Side-chain substitutions in a minibinder against a Treponema nucleotidyltransferase domain

Our target was a polymerase beta nucleotidyltransferase domain-containing protein from Treponema. The site spanned helices, strands and loops, mixing hydrophobic side chains with polar ones and several aspartates.

Target sequence: MMAFGLTLKQEKIINEIFSKYSQIKKVVVYGSRAKGNFQEGSDIDLTIIEEEIPSSVLLELVNDFDDSLLPIKVDISIFSKLTNQDLIDHIKRVGQVFYQK

Starting minibinder, 64 residues long: SPELRRILREFLEGFKDEKDKTAKSLKREYSQLLKDSGLSQSADDVADFYNIAVEFKFEYWYDN

Modelled complex:
Amino acid sequence: MMAFGLTLKQEKIINEIFSKYSQIKKVVVYGSRAKGNFQEGSDIDLTIIEEEIPSSVLLELVNDFDDSLLPIKVDISIFSKLTNQDLIDHIKRVGQVFYQK
Amino acid sequence: SPELRRILREFLEGFKDEKDKTAKSLKREYSQLLKDSGLSQSADDVADFYNIAVEFKFEYWYDN
């Protein structure tokens, strides 16, 4: 069970969305929810570790989160496409496994 | 595309002080800007938007 300031129901919703996509095997949470200093209503920052995620899968995933009943915003990215070194270093320093198939 | 990424960064610079904007709302405004300019996006260009928007949020809005 991964909490990160989420209810069990919220965690289940997010995990079920990821599970729909066989290409997604590992997702890492970073930012305030990984550091433990989040505020109520903070976004959850997630990055997909797999490098070969088709763009269509990312777009479907964004739509799935937008259509969900989650009361928080989910920011999603593909780790291998990030170019900001400070963000990459942050993820390496504080990132925790959120979802693993 | 490198040219679309440059245009996107310039667009986002106009919102660096507007912390209440979401990636979804910025995506709508950016898509409208491109449409009004006669430019189109591939699926890859749209995916690049979300990755670049996350980096922009981290750089300018995120409390590290």
């Amino acid at each position: 069970m991964m909490a990160f300031g989420l209810t069990l129901k919220q965690e289940k919703i997010i995990n079920e969305i990821f599970s729909k996509y066989s290409q997604i095997k590992k997702v890492v949470v970073y930012g305030s929810r990984a550091k433990g200093n989040f505020q109520e209503g903070s976004d959850i920052d997630l990055t997909i570790i797999e490098e070969e995620i088709p763009s269509s899968v990312l777009l479907e995933l964004v739509n799935d989160f937008d259509d969900s009943l989650l009361p928080i915003k989910v920011d999603i990215s593909i780790f291998s496409k990030l170019t900001n070194q400070d963000l990459i270093d942050h993820i390496k320093r504080v990132g925790q496994v959120f979802y693993q198939k | 595309s490198p040219e679309l990424r440059r245009i996107l960064r310039e667009f986002l610079e106009g919102f660096k002080d507007e912390k209440d904007k979401t990636a979804k709302s910025l995506k709508r405004e950016y898509s409208q800007l491109l449409k009004d300019s006669g430019l189109s996006q591939s699926a890859d260009d749209v995916a690049d938007f979300y990755n670049i928007a996350v980096e922009f949020k981290f750089e300018y809005w995120y409390d590290n």

All structures and binding outcomes here were computed, not measured. Each variant was built on the running best and compared with it, and only improvements were carried forward.

1. We began with E59L in the binder's third helix, where Glu59 only grazed the target's Asn84. The substitution was predicted to be harmless. Leucine grazed the same residue, suggesting that this position contributed little in the starting design.

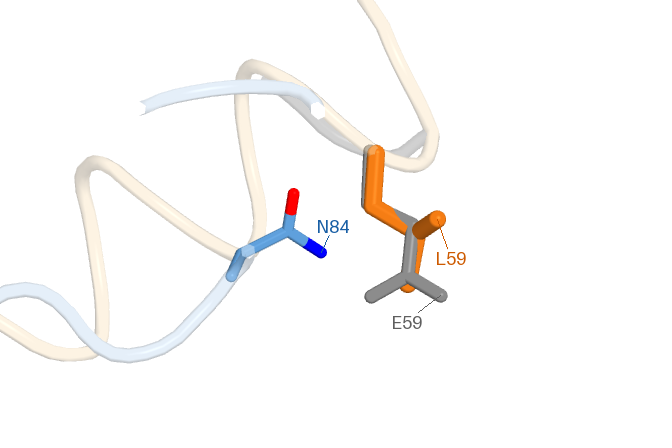
E59L beside target Asn84, with the old side chain gray, the new one orange and target residues blue. Only one of the repeated predictions is pictured each time, with dashes for its possible hydrogen bonds; the text counts only contacts that most of the models share.

2. Y62Q replaced a tyrosine in the binder's terminal loop that rested against target Gly31. Predicted binding stayed about the same. Glutamine found no lasting partner, so the ring's contact was probably dispensable.

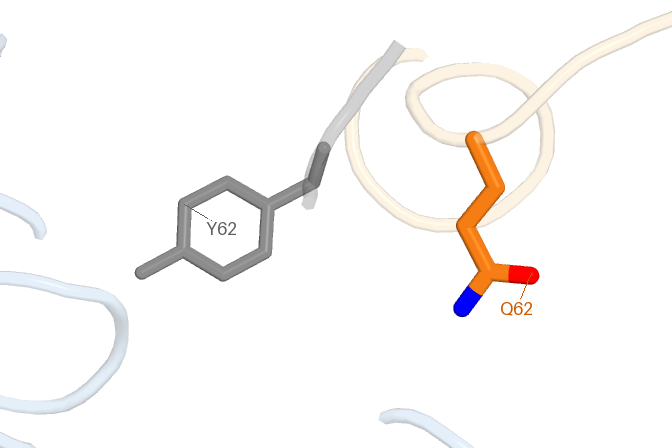
Y62Q, with the old binder laid onto the new pose and no target residue near enough to draw.

3. A47V and Y50L came together in the third helix, where Ala47 lay against target Ser55 and Tyr50 against Leu59 and Val62. This variant was predicted to bind about as well as the running best. Val47 reached target Ser55, Leu58 and Lys81, Leu50 shifted to Leu58, and binder Ala43 and Asn51 gained contacts too. The added packing may have offset the loss of the ring.

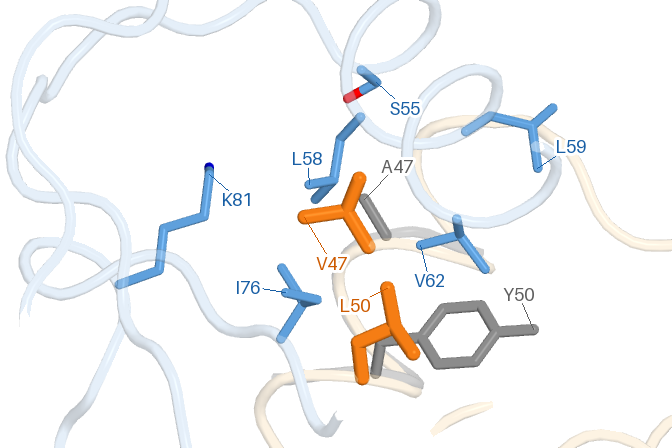
A47V and Y50L with target Ser55, Leu58, Leu59, Val62, Ile76 and Lys81.

4. N64E changed the binder's C-terminal residue, which had no regular contact with the target. The predicted effect was neutral. Glu64 was equally unattached, presumably leaving its charge in solvent.

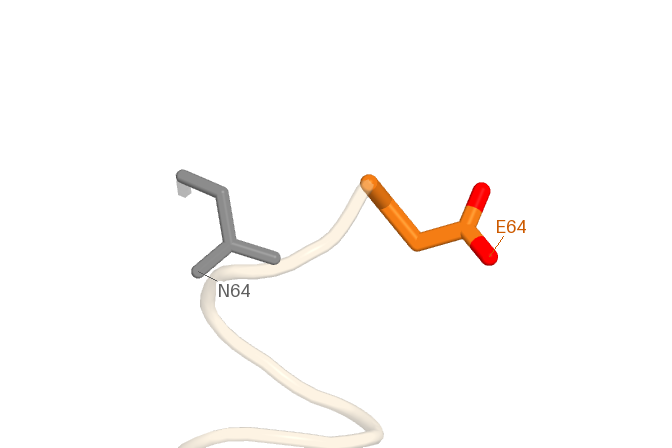
N64E, with the old binder overlaid on the new pose and no target residue within drawing range.

5. Y62H and N64S altered both the tyrosine on target Gly31 and the free terminal asparagine. Together they were predicted to be harmless. His62 held no stable contact, while Ser64 brushed target Ser32 and Asp45. Again, the tail seemed to supply little grip.

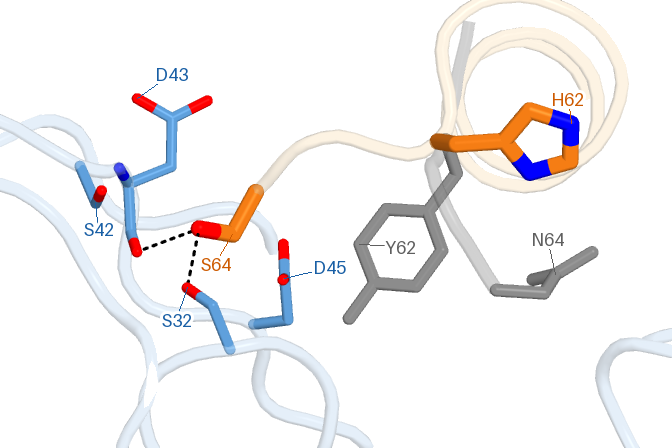
Y62H and N64S near target Ser32, Ser42, Asp43 and Asp45, with the old binder laid onto the new pose.

6. E55Q removed a charge from the third helix. Glu55 sat against the target loop of Leu82, Thr83 and Asn84, hydrogen bonding to the backbone of the latter two and to the Thr83 side chain. The variant was predicted to bind neither better nor worse. Gln55 kept those bonds and packed against Leu82, Asn84 and Leu87. Glutamine shares glutamate's length and also accepts hydrogen bonds, so geometry probably mattered more than charge.

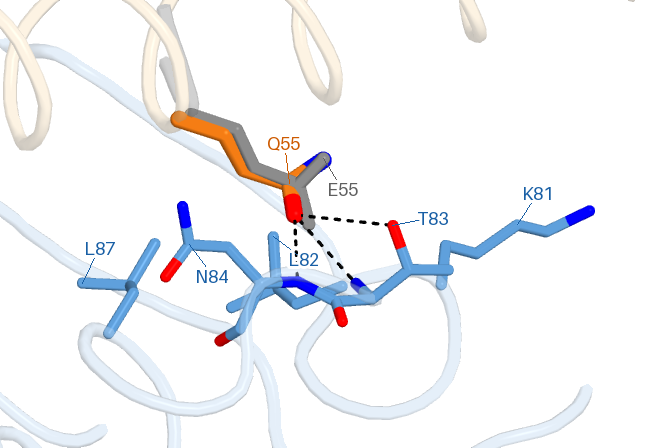
E55Q with target Lys81, Leu82, Thr83, Asn84 and Leu87.

7. D44E lengthened a third-helix aspartate that hydrogen bonded to target Ser55. This substitution was predicted to make little difference. Glu44 lost the bond and merely skimmed the serine. Water competes well for such bonds, which may be why the loss was cheap.

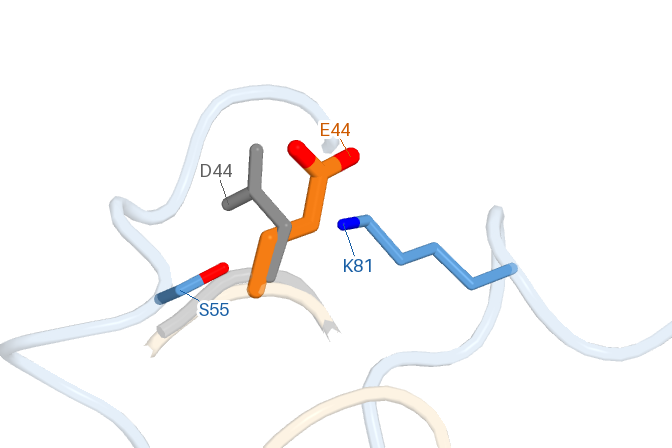
D44E beside target Ser55 and Lys81.

8. E55Y put an aromatic ring in place of the glutamate bonded to target Thr83 and Asn84. It was predicted to be very harmful. The binder could not be placed reliably, so its new contacts were unknown. Tyrosine was plausibly too bulky to meet the loop backbone as glutamate and glutamine had.

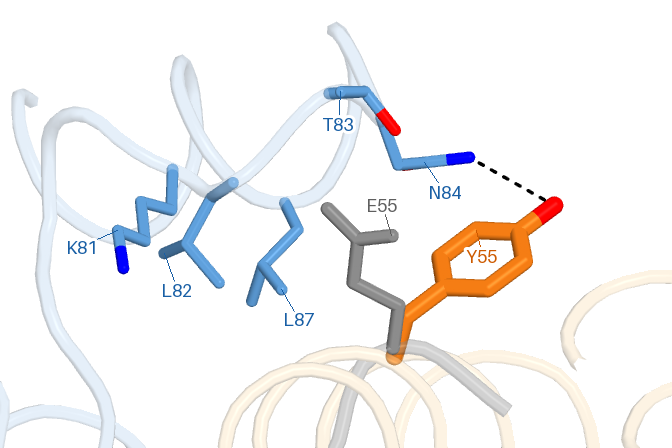
E55Y with target Lys81, Leu82, Thr83, Asn84 and Leu87.

9. V46Q, still on the starting design, replaced a third-helix valine that leaned on target Leu59. The variant was predicted to bind far better and became the running best. Gln46 stayed on Leu59, and binder Asn51 gained contact with target Lys81. Those small changes did not fully explain the gain. Perhaps glutamine's methylene groups covered the leucine while its amide remained solvated.

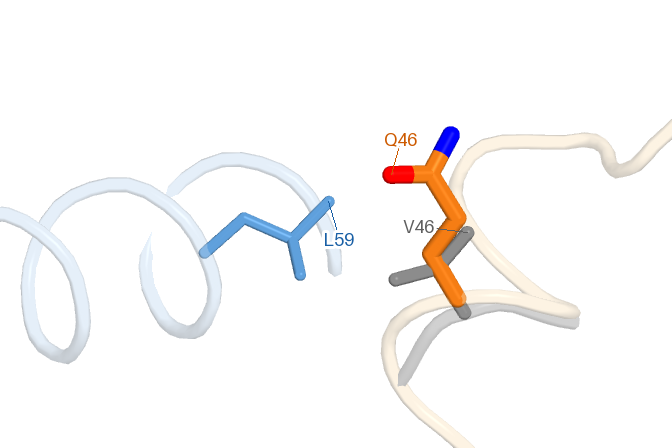
V46Q beside target Leu59.

10. Q46S shortened that glutamine lying against target Leu59. The result was predicted to bind worse, so Gln46 stayed. Serine still touched the leucine but probably covered less of it, suggesting that polarity alone was not enough.

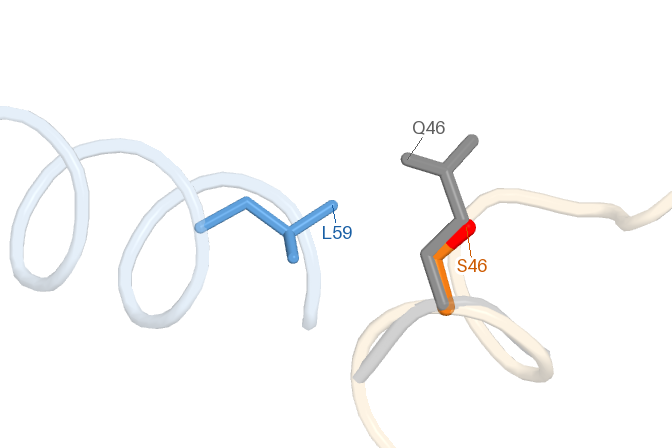
Q46S beside target Leu59.

11. Y50F and E55D took the hydroxyl from the tyrosine on target Leu59 and Val62 and shortened the glutamate bonded to Thr83 and Asn84. The pair was predicted to be strongly harmful. Both new residues kept their predecessors' contacts. Elsewhere, binder Lys24 and Val54 gained packing on target Asp66 and Leu82, respectively, and binder Tyr62 left Gly31. These contacts offered no clear explanation. Aspartate's shorter reach may have strained the fit, but neither substitution was tested alone.

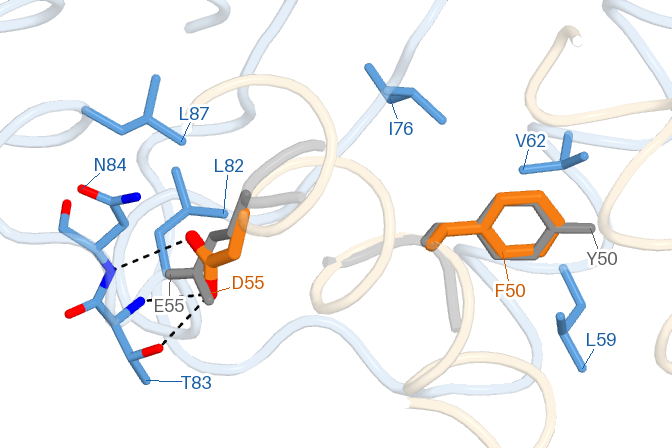
Y50F and E55D with target Leu59, Val62, Ile76, Leu82, Thr83, Asn84 and Leu87.

12. K24E reversed a second-helix charge that had no persistent partner in the running best, while Q46F replaced the glutamine on target Leu59. This variant was predicted to bind far worse. Glu24 grazed target Lys73, and Phe46 covered Leu59 and Val62. Binder Ala43 gained target Ser55, but binder Asn51 lost its packing against Ser77 and Lys81. The ring may have displaced the helix, or the new acid may have been repelled by target Asp66; the two effects could not be separated.

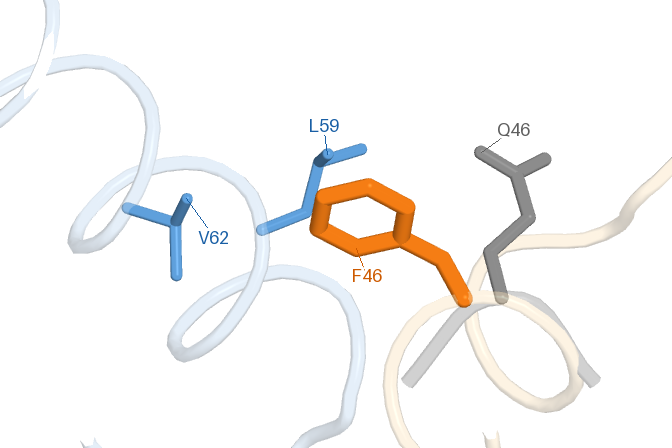
Q46F with target Leu59 and Val62.

13. A23I enlarged a second-helix alanine that scarcely reached target Asp75. It was predicted to be very helpful and joined Gln46 in the running best. Ile23 packed against Asp75, and neighboring Lys24 settled against target Asp66. The larger side chain probably filled a gap, outweighing binder Asn51's lost contact with Ser77 and binder Glu59's approach to the similarly charged Asp86.

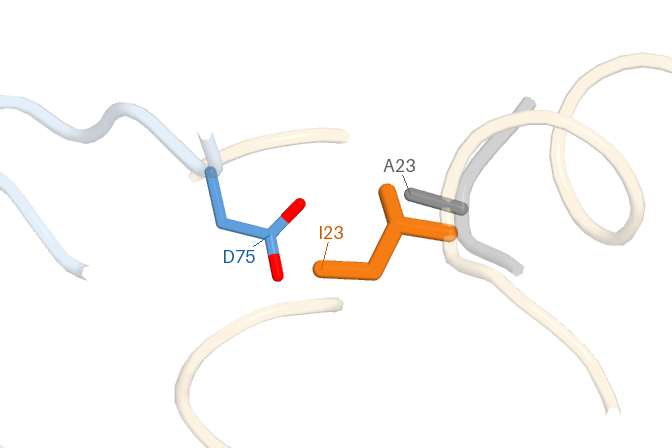
A23I beside target Asp75.

14. N51E replaced a third-helix asparagine that hydrogen bonded to the backbone of target Ile78 and rested on Lys81. The prediction was for worse binding, and Asn51 was retained. Glu51 kept the lysine contact but lost the backbone bond. Asparagine can donate a hydrogen bond whereas a carboxylate cannot, a likely cause, although contacts at binder Glu55 and Tyr62 also shifted.

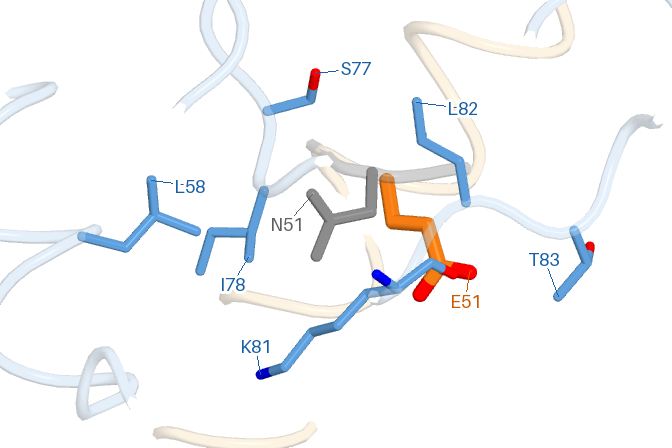
N51E with target Leu58, Ser77, Ile78, Lys81, Leu82 and Thr83.

15. V54Q and K57Y changed the third helix where Val54 packed against target Ser77 and Lys57 formed salt bridges with Asp43, Asp45 and Asp75. The combination was predicted to bind much worse. Gln54 hydrogen bonded to target Tyr30 and Asp45, but Tyr57 only brushed Asp43, and contacts along the helix rearranged. Removing a positive charge from that acidic cluster seemed the likelier problem, though the valine's loss could also have contributed.

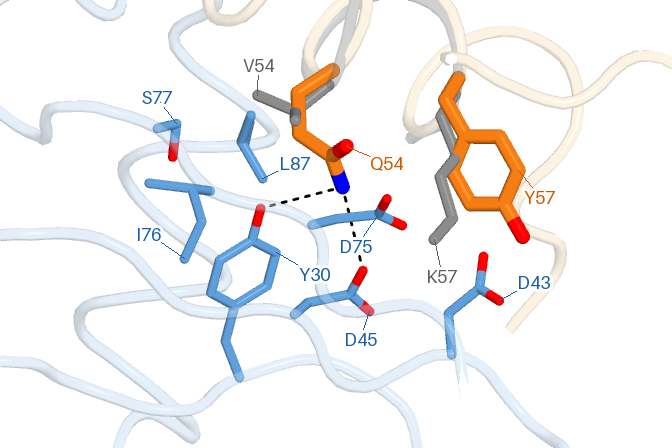
V54Q and K57Y with target Tyr30, Asp43, Asp45, Asp75, Ile76, Ser77 and Leu87.

16. R5T changed a first-helix arginine with no sustained target contact, and Y62D replaced the loop tyrosine, which now both touched target Gly31 and hydrogen bonded to Asp45. The variant was predicted to bind better, and both substitutions were kept. Thr5 found no partner, and Asp62 sat near target Asp45, normally an unfavorable pairing, so their own contacts did not explain the result. The benefit may have been indirect, since binder Asn51 regained target Ser77 and binder Lys57 added packing on Asp75. Neither substitution could be credited alone.

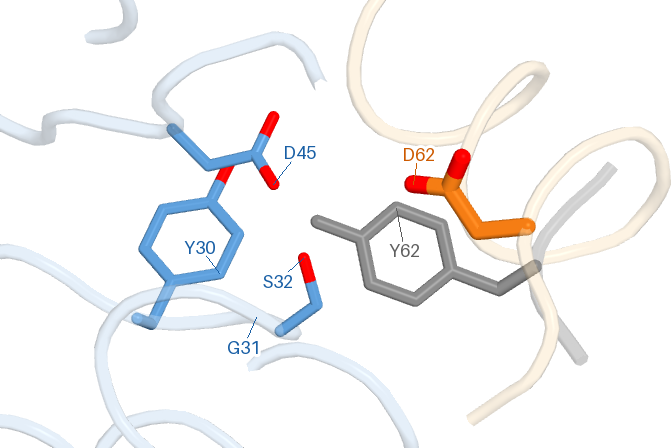
Y62D with target Tyr30, Gly31, Ser32 and Asp45.

The best design overall carried R5T, A23I, V46Q and Y62D, had a confidently modelled interface, and was predicted to bind far better than the start.

Final sequence: SPELTRILREFLEGFKDEKDKTIKSLKREYSQLLKDSGLSQSADDQADFYNIAVEFKFEYWDDN

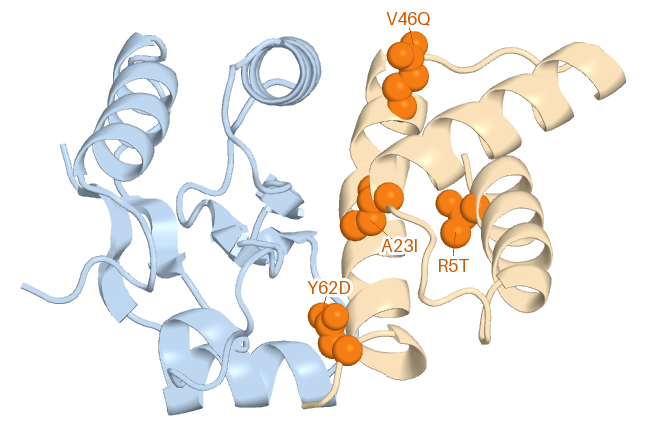
The whole final complex, with the target pale blue, the binder pale orange and side chains that differ from the start as orange spheres.

So what did this target want? The predictions favored a third helix that carried most of the interface, supported by the second. The clearest preferences were for isoleucine over alanine at binder position 23, against target Asp75, and for glutamine over valine or serine at 46, against Leu59. They also favored asparagine at 51 for the Ile78 backbone, and glutamate or glutamine at 55 for the backbone of Thr83 and Asn84. A positive charge at 57, facing the target's aspartates, appeared valuable, though that evidence came from a paired substitution. Binder Tyr50, Val54 and Phe58 supplied further packing, but none was varied alone.

The predictions argued against serine at 46, glutamate at 51 and tyrosine at 55, and against the pairs Y50F with E55D, K24E with Q46F, and V54Q with K57Y. They left more freedom at binder positions 44 and 59 and in the terminal loop.